# Side-chain substitutions in a minibinder against a Pif1-like 2B domain

Target, a DNA helicase Pif1-like 2B domain-containing protein from Araneus ventricosus: MIPATLIEYRSFDTVVDADEAVNLPPEFLKSLDRAALPTHRLTLKTGCPIILLRNLYPTKLCNGTRLYVRKTLSIVIETTILTGKGKGETVVIPQIPLMPMDLPFNFKRLQLLVRLAFPITINKS

Starting design, an 88-residue minibinder: DFIMKKIEKYVENIKKILGIDKPEYTIQETVDENGNPMYIVTVKDKETGEIVAVIIVEDTEDIYLFIITFEKDGIVYIGNLYYPKENQ

Modelled complex:
């Protein structure tokens, strides 16, 4: 297995209500750990299997669609769809704003809406 | 109308900022978590084939939100631009 380029994608979090901004410090937002919220620091490398966290382009790119990372570019990732109707297709995923709907406060997280698919070992496919 | 005019203006701005000769873009439509229309614009340098910028547009009840992301000299820039749908 040949190591690939490793890149960290940091989220950019914005508080929606100006009145709440003083009560939502960046370190608090960065610490949030929820299943449907992409992590603040997402480290990817080529060959990583990942799972899409929301519908982007039904019917091929849905919540739960499995992908693998082809290229870790500065502002996007290039991926290959591993499951479903679009299997084998190459798609580009940018950082996208997400506002979690299940919290008592509002903020937007600009991030890759994916998570690593653990515990998948990186072998031949 | 308004969205397309702004997209084309921002692509022209990206062209000038990055010094690229022939930018091209594609638009993909989706929705945000509240069901508002969202457009994801991928900007490429036609000569290199590289993606040089992303423009995300959220079309909400009260505002248009444009989020513009690009890289220059190793630094990622993110701009948030809010347009009320009615006069202030």
């Amino acid at each position: 297995m040949i190591p690939a380029t490793l890149i960290e994608y940091r989220s950019f979090d914005t508080v929606v209500d100006a009145d709440e901004a003083v009560n939502l410090p960046p370190e608090f937002l960065k610490s949030l750990d929820r299943a449907a919220l992409p992590t603040h620091r997402l480290t990817l490398k080529t060959g990583c299997p990942i799972i899409l966290l929301r519908n982007l382009y039904p019917t091929k790119l849905c919540n739960g669609t499995r992908l693998y990372v082809r290229k870790t570019l500065s502002i996007v990732i290039e991926t290959t769809i591993l499951t479903g109707k679009g299997k084998g297709e190459t798609v580009v995923i940018p950082q996208i704003p997400l506002m979690p709907m299940d919290l008592p406060f509002n903020f937007k997280r600009l991030q890759l809406l994916v998570r690593l698919a653990f515990p998948i070992t990186i072998n031949k496919s | 109308d308004f969205i397309m005019k702004k997209i084309e203006k921002y692509v022209e701005n990206i062209k000038k900022i990055l010094g690229i000769d022939k930018p091209e873009y594609t638009i993909q439509e989706t929705v945000d978590e509240n069901g508002n229309p969202m457009y994801i614009v991928t900007v490429k340098d036609k000569e290199t084939g590289e993606i040089v910028a992303v423009i995300i547009v959220e079309d909400t009840e009260d505002i248009y939100l444009f989020i513009i992301t690009f890289e220059k000299d190793g630094i990622v820039y993110i701009g948030n631009l809010y347009y009320p749908k009615e006069n202030q």

The site combines nonpolar target residues, including Ile75, Val92, Pro94, Ile96, Pro97 and Leu110, with the basic Arg54 and Lys108. The binder covers it with five strands and their loops. All structures and binding changes described here come from computation, not from experiment. Each variant is built on, and compared with, the working design, meaning the best so far.

## The surface around target Tyr57 and Pro97

Tyrosine in place of Ile40, with arginine in place of Ile51, is predicted to destabilize the complex. The binder adopts a different pose. Position 40, on strand 2, shifts from the target's Tyr57 to Pro58, while loop position 51 leaves the target's Val76 and Val92 for Tyr57 and a hydrogen bond to the Pro58 backbone.

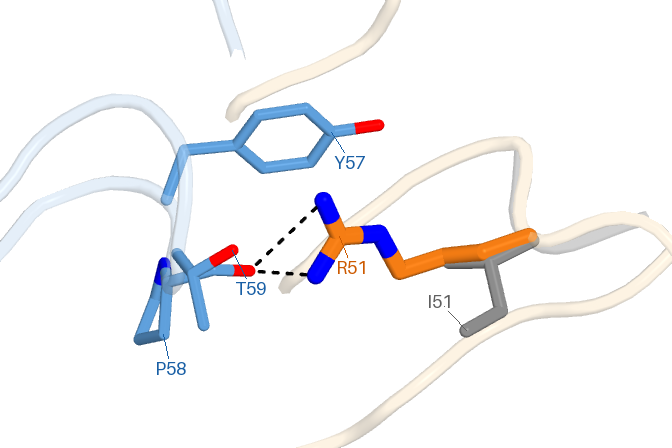
Arginine in place of Ile51 near target Tyr57, Pro58 and Thr59, with the old binder laid onto the new pose (old side chain gray, new orange, target residues blue). Each close-up shows one of several predicted models, with close polar atoms joined by dashes; the description keeps to bonds found in a majority of the models.

With phenylalanine in place of Ile40 alone, the design is expected to be a much weaker binder. The ring adds the target's Leu56, Pro94 and Ile96 to the existing Tyr57 contact. More contact need not mean a better fit, and a rigid ring may crowd this spot.

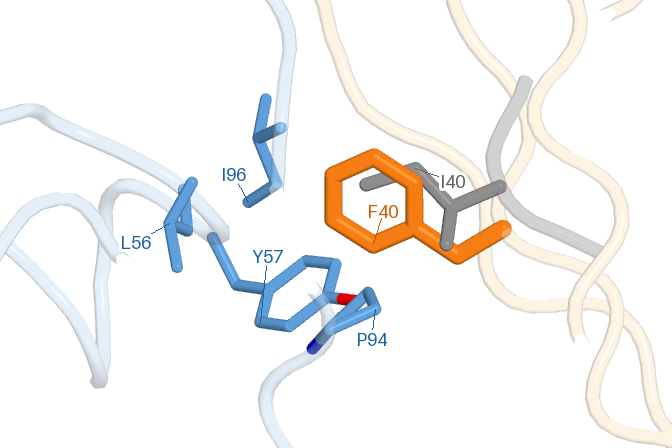
Phenylalanine in place of Ile40, with target Leu56, Tyr57, Pro94 and Ile96.

Valine in place of Ile40 and leucine in place of Ile51 give what is expected to be a weaker binder. The shorter valine only grazes the target's Tyr57 and Pro94, and leucine trades target Val92 for Ile75. Either change could loosen the packing.

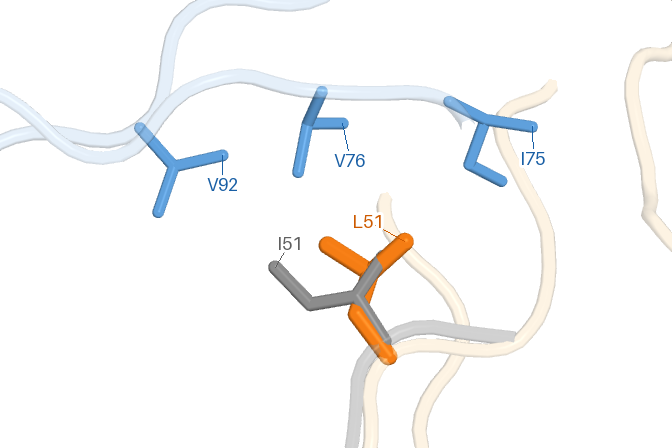
Leucine in place of Ile51, with target Ile75, Val76 and Val92.

Lysine in place of Glu58, on strand 3, is predicted to destabilize the complex. It removes a salt bridge to the target's Lys108 and brings a like charge nearby. Binder Glu33 also loses its bridge to target Arg54, and new hydrogen bonds from binder Asn80 and Tyr82 to Lys108 apparently do not compensate.

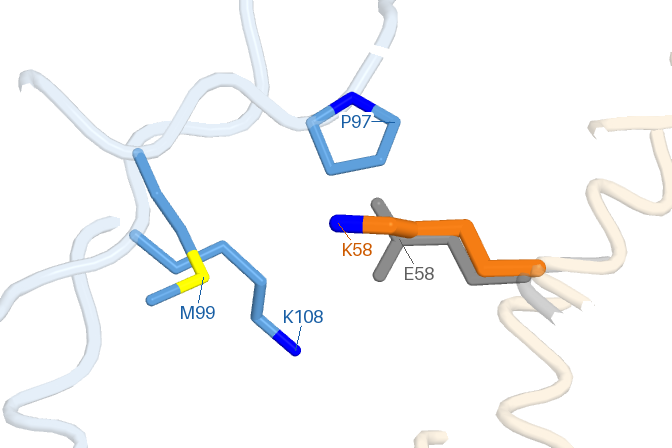
Lysine in place of Glu58, with target Pro97, Met99 and Lys108.

A variant with valine in place of Thr30 and lysine in place of Ile40 is expected to be a far weaker binder. No reliable pose emerges. Valine lacks the hydroxyl that Thr30 can offer the target's Leu56 backbone, and lysine brings charge to a nonpolar contact, so either may be responsible.

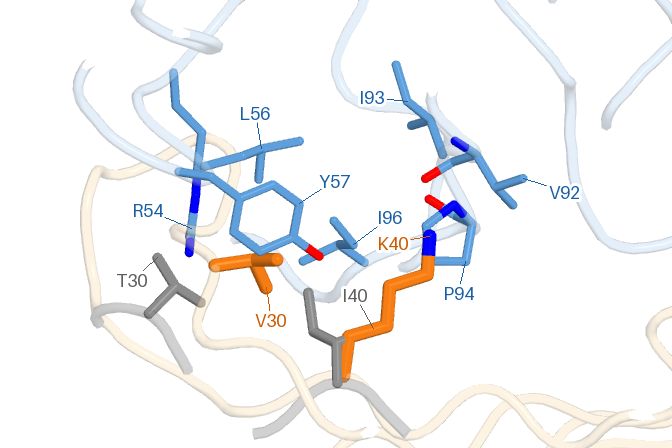
Valine in place of Thr30 and lysine in place of Ile40, laid onto the earlier pose near target Leu56, Tyr57 and Ile96.

Methionine in place of Gln28, with glutamine in place of Asn80, is predicted to stabilize the complex, and both enter the working design. Position 28, on strand 1, still lies against the target's Tyr57, whose ring may prefer the less polar methionine. Gln80 just reaches target Thr14, and binder Ile40 gains contact with Pro94. The substitutions' contributions cannot be separated.

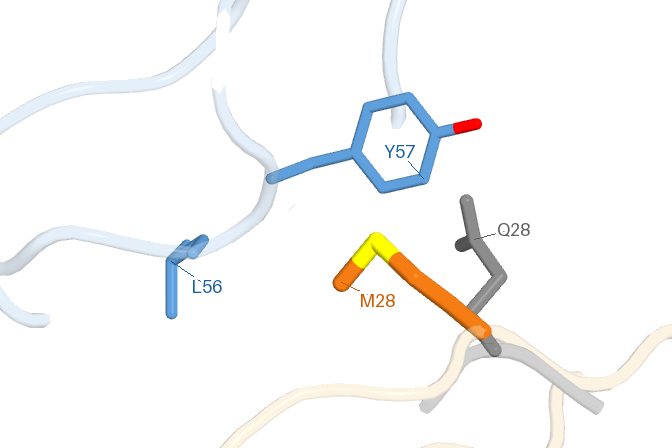
Methionine in place of Gln28, with target Leu56 and Tyr57.

## The target's Ser74 edge and Met99 loop

Isoleucine in place of Val54, leucine in place of Phe70 and arginine in place of Glu71 are together predicted to destabilize the complex. Ile54 adds contact with the target's Val76, and Leu70 settles against Ser74 and Ile75, but position 71 loses its hydrogen bond to Ser74. Binder Ile67 also leaves target Pro97 and Leu110, suggesting disturbed packing along strand 4.

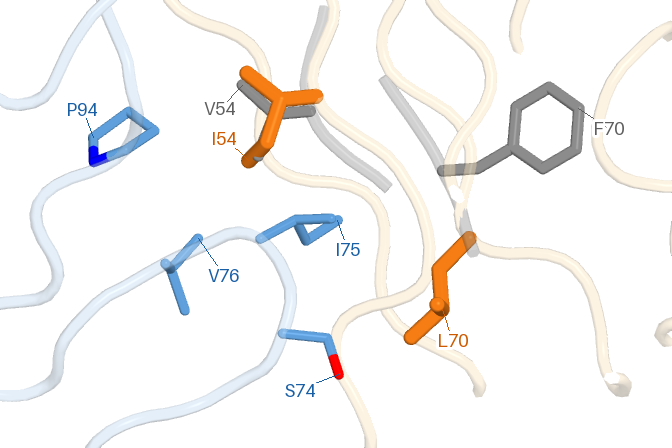
Isoleucine in place of Val54 and leucine in place of Phe70, with target Ser74, Ile75, Val76 and Pro94.

Leucine in place of Ile51, combined with aspartate in place of both Glu71 and Val76, is expected to yield a much weaker binder. Its placement on the target is uncertain. Binder Val76, on strand 5, normally rests on target Ile75, where a charge would plausibly be costly, though this substitution is not tested alone.

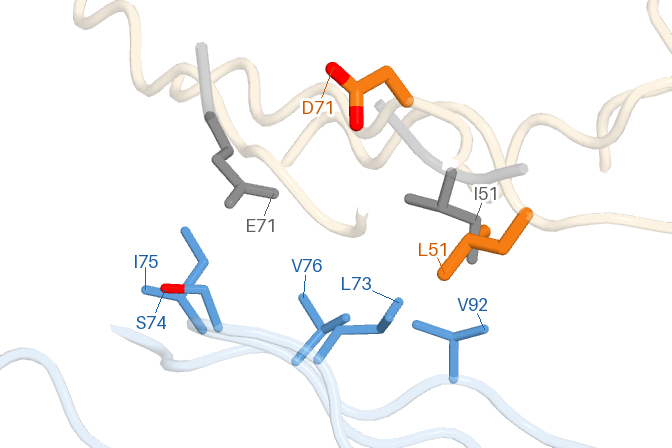
Leucine in place of Ile51 and aspartate in place of Glu71, with target Ser74, Ile75, Val76 and Val92.

Phenylalanine in place of the loop residue Glu33 is predicted to destabilize the complex. The ring contacts the target's Arg54, Leu98 and Leu113, but gives up Met101 and a hydrogen bond to the Met99 backbone. Nonpolar packing seems a poor replacement for that polar anchor.

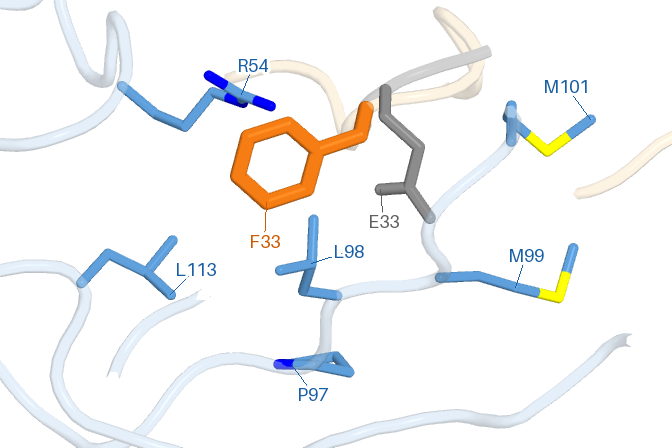
Phenylalanine in place of Glu33, with target Arg54, Leu98, Met99, Met101 and Leu113.

With asparagine in place of Leu65, alanine in place of Glu71 and isoleucine in place of Tyr82, the variant is expected to be a stronger binder. All three are carried forward. Ala71 gives up the hydrogen bond to target Ser74, and neither Asn65 nor Ile82 engages the target firmly. Elsewhere, binder Glu58 gains target Pro97 while Met38 loses Ile96. These contacts do not readily explain the gain.

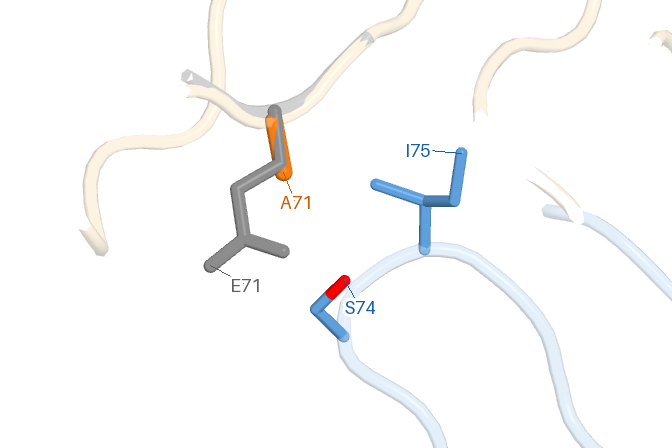
Alanine in place of Glu71, with target Ser74 and Ile75.

## The central strands and their flanks

Alanine in place of Met38, on strand 2, is expected to make a weaker binder. Methionine lies against the target's Arg54 in this working design, and alanine is too short to keep any steady contact. Binder Glu33 and Glu58 also lose packing, so Met38 may support its neighbors.

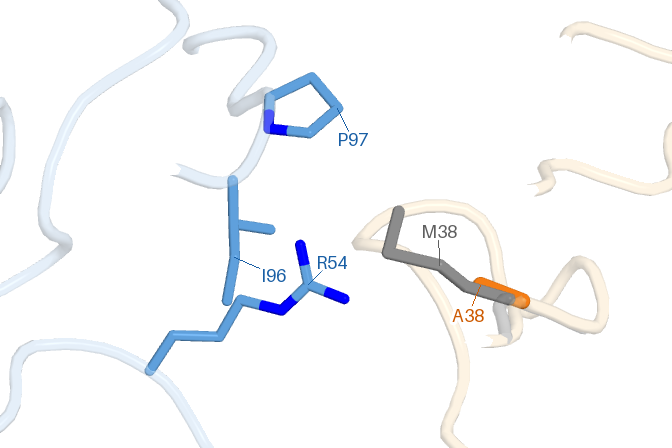
Alanine in place of Met38, with target Arg54, Ile96 and Pro97.

The complex is predicted to be destabilized by leucine in place of Glu58. Leucine keeps contact with the target's Pro97 but cannot form the salt bridge to Lys108. A new hydrogen bond from binder Gln80 to that lysine appears insufficient.

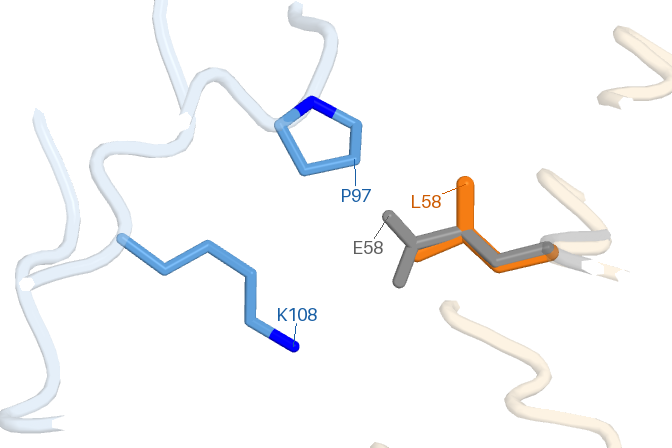
Leucine in place of Glu58, with target Pro97 and Lys108.

Aspartate in place of Glu33, glutamate in place of Ala53 and alanine in place of Glu58 are expected to produce a weaker binder. Asp33 keeps the polar links to the target's Arg54 and Met99 but loses Met101, while Glu53 only brushes Ile75. Ala58 has no steady contact, making the lost Lys108 bridge a likely contributor.

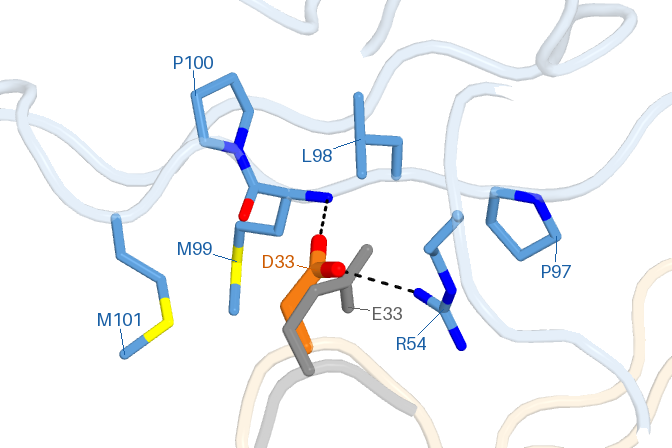
Aspartate in place of Glu33, with target Arg54, Leu98, Met99 and Met101.

Phenylalanine in place of Ala71, on strand 4, is predicted to destabilize the complex. The ring presses on the target's Ser74, which alanine only skims. A small polar residue probably offers little to a large aromatic group.

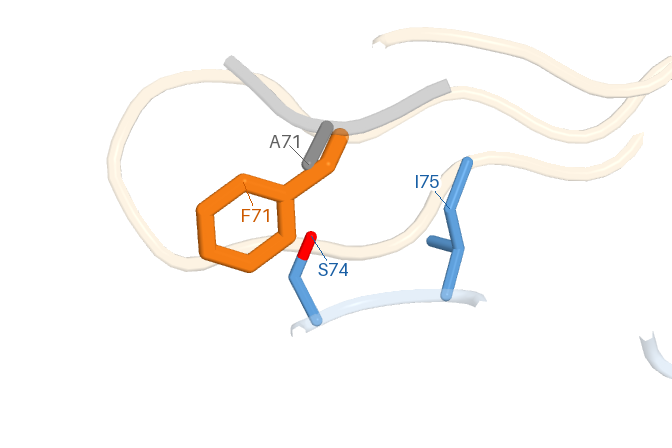
Phenylalanine in place of Ala71, with target Ser74 and Ile75.

Given glutamine in place of Glu58, the design is expected to be a weaker binder. Glutamine has nearly the same shape but no charge, and it retains only glancing contact with the target's Pro97 and Lys108. This is the clearest indication that the charge itself matters.

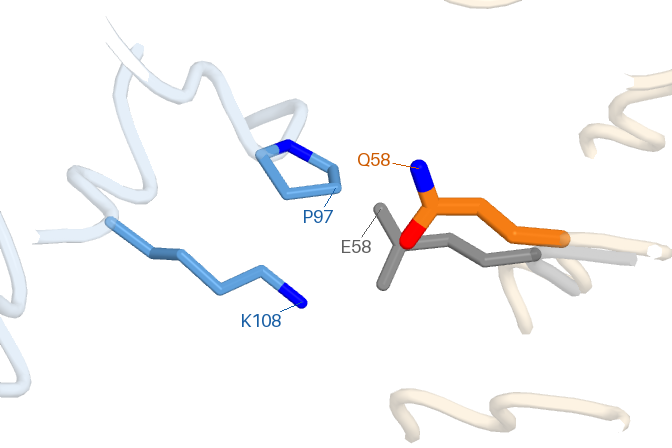
Glutamine in place of Glu58, with target Pro97 and Lys108.

Tyrosine in place of Thr42, on strand 2, is predicted to stabilize the complex and joins the working design. Threonine makes no steady target contact, whereas tyrosine lies against the target's Val92 and Pro94 and hydrogen-bonds to the Val92 backbone. This pairing of ring and hydroxyl apparently outweighs the lost contact between binder Ile51 and target Val76.

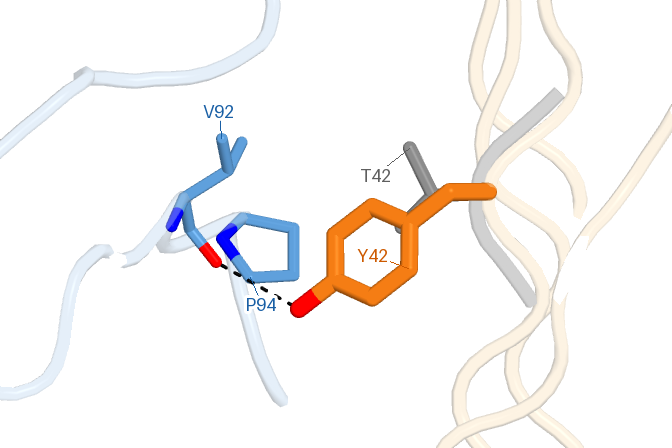
Tyrosine in place of Thr42, with target Val92 and Pro94.

Glutamine in place of Glu33, threonine in place of Ile51 and tryptophan in place of Phe70 make an expected weaker binder. Gln33 keeps the hydrogen bond to the target's Met99 but loses the Arg54 salt bridge. Thr51 moves from target Val92 to Val76, and Trp70 remains marginal. The lost charge pair is one possible cause.

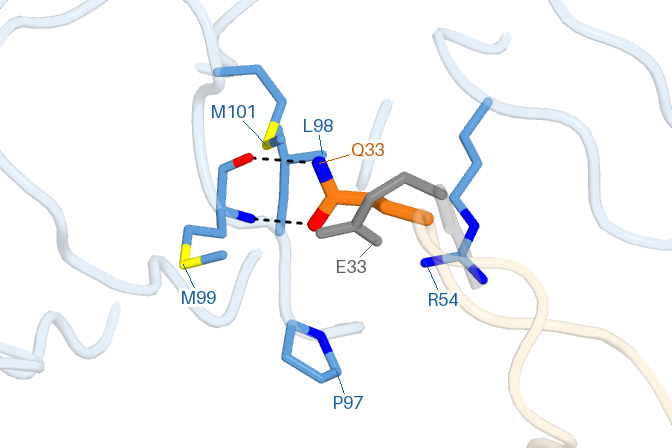
Glutamine in place of Glu33, with target Arg54, Leu98 and Met99.

Valine in place of Ile56, with phenylalanine in place of Gly79, leaves predicted stability about the same, and the pair is not kept. Val56, on strand 3, holds the target's Pro97 but loses Ile96, while position 79 stays clear of the target. Some trimming at 56 seems tolerable, at least in this combination.

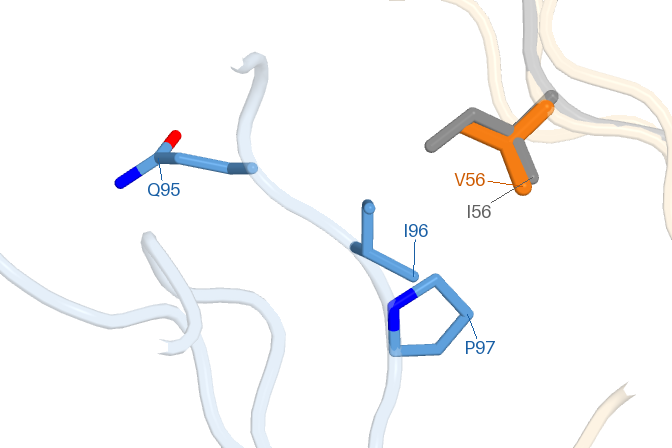
Valine in place of Ile56, with target Gln95, Ile96 and Pro97.

Phenylalanine in place of Glu29, valine in place of Glu33 and methionine in place of Ile67 are predicted to destabilize the complex greatly. Phe29 hardly reaches the target, and Met67 preserves contact with its Pro97 and Leu110. Val33 loses both the Arg54 salt bridge and the Met99 hydrogen bond, the most evident damage, though it may not account for the whole effect.

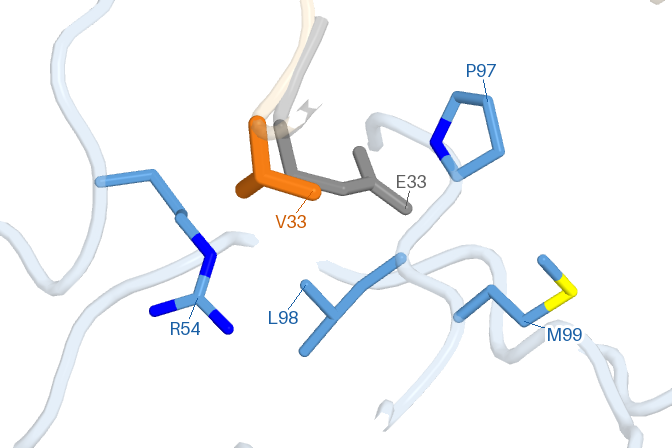
Valine in place of Glu33, with target Arg54, Pro97, Leu98 and Met99.

## The complete interface

The best design carries Met28, Tyr42, Asn65, Ala71, Gln80 and Ile82. It is expected to be a much stronger binder than the starting design, and its interface is predicted with confidence.

Final sequence: DFIMKKIEKYVENIKKILGIDKPEYTIMETVDENGNPMYIVYVKDKETGEIVAVIIVEDTEDIYNFIITFAKDGIVYIGQLIYPKENQ

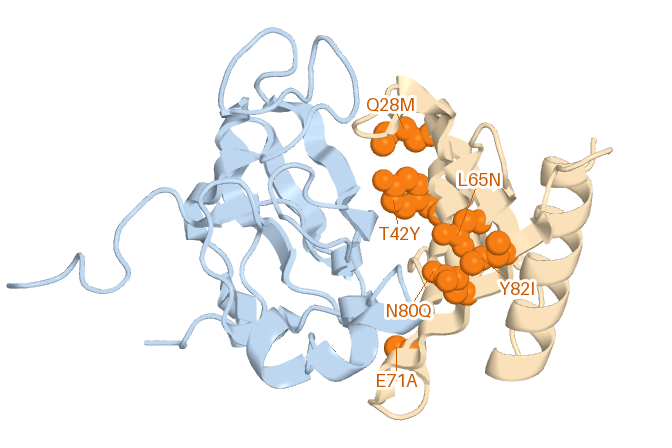
The final complex, with the target pale blue, the binder pale orange and side chains that differ from the start as orange spheres.

The predictions favor a nonpolar center held by polar anchors. Binder Met38, Ile40, Val54, Ile56 and Ile67 cover the target's Pro94, Ile96 and Pro97. Around them, binder Thr69 and Val76 meet target Ile75, Ile51 meets Val92, and Ile67 and Ile78 meet Leu110. These positions appear to suit mainly aliphatic side chains, with isoleucine preferred at 40 and more reach than alanine needed at 38.

The favored anchors are glutamate at 58 for the target's Lys108, glutamate at 33 for Arg54 and the Met99 backbone, and tyrosine at 42 for Val92 and Pro94. Binder Thr30 adds a hydrogen bond to the target's Leu56 backbone. The predictions argue against removing either acidic anchor and against phenylalanine at 33, 40 or 71. On less direct evidence, they also disfavor charges at the nonpolar binder positions 40, 51 and 76.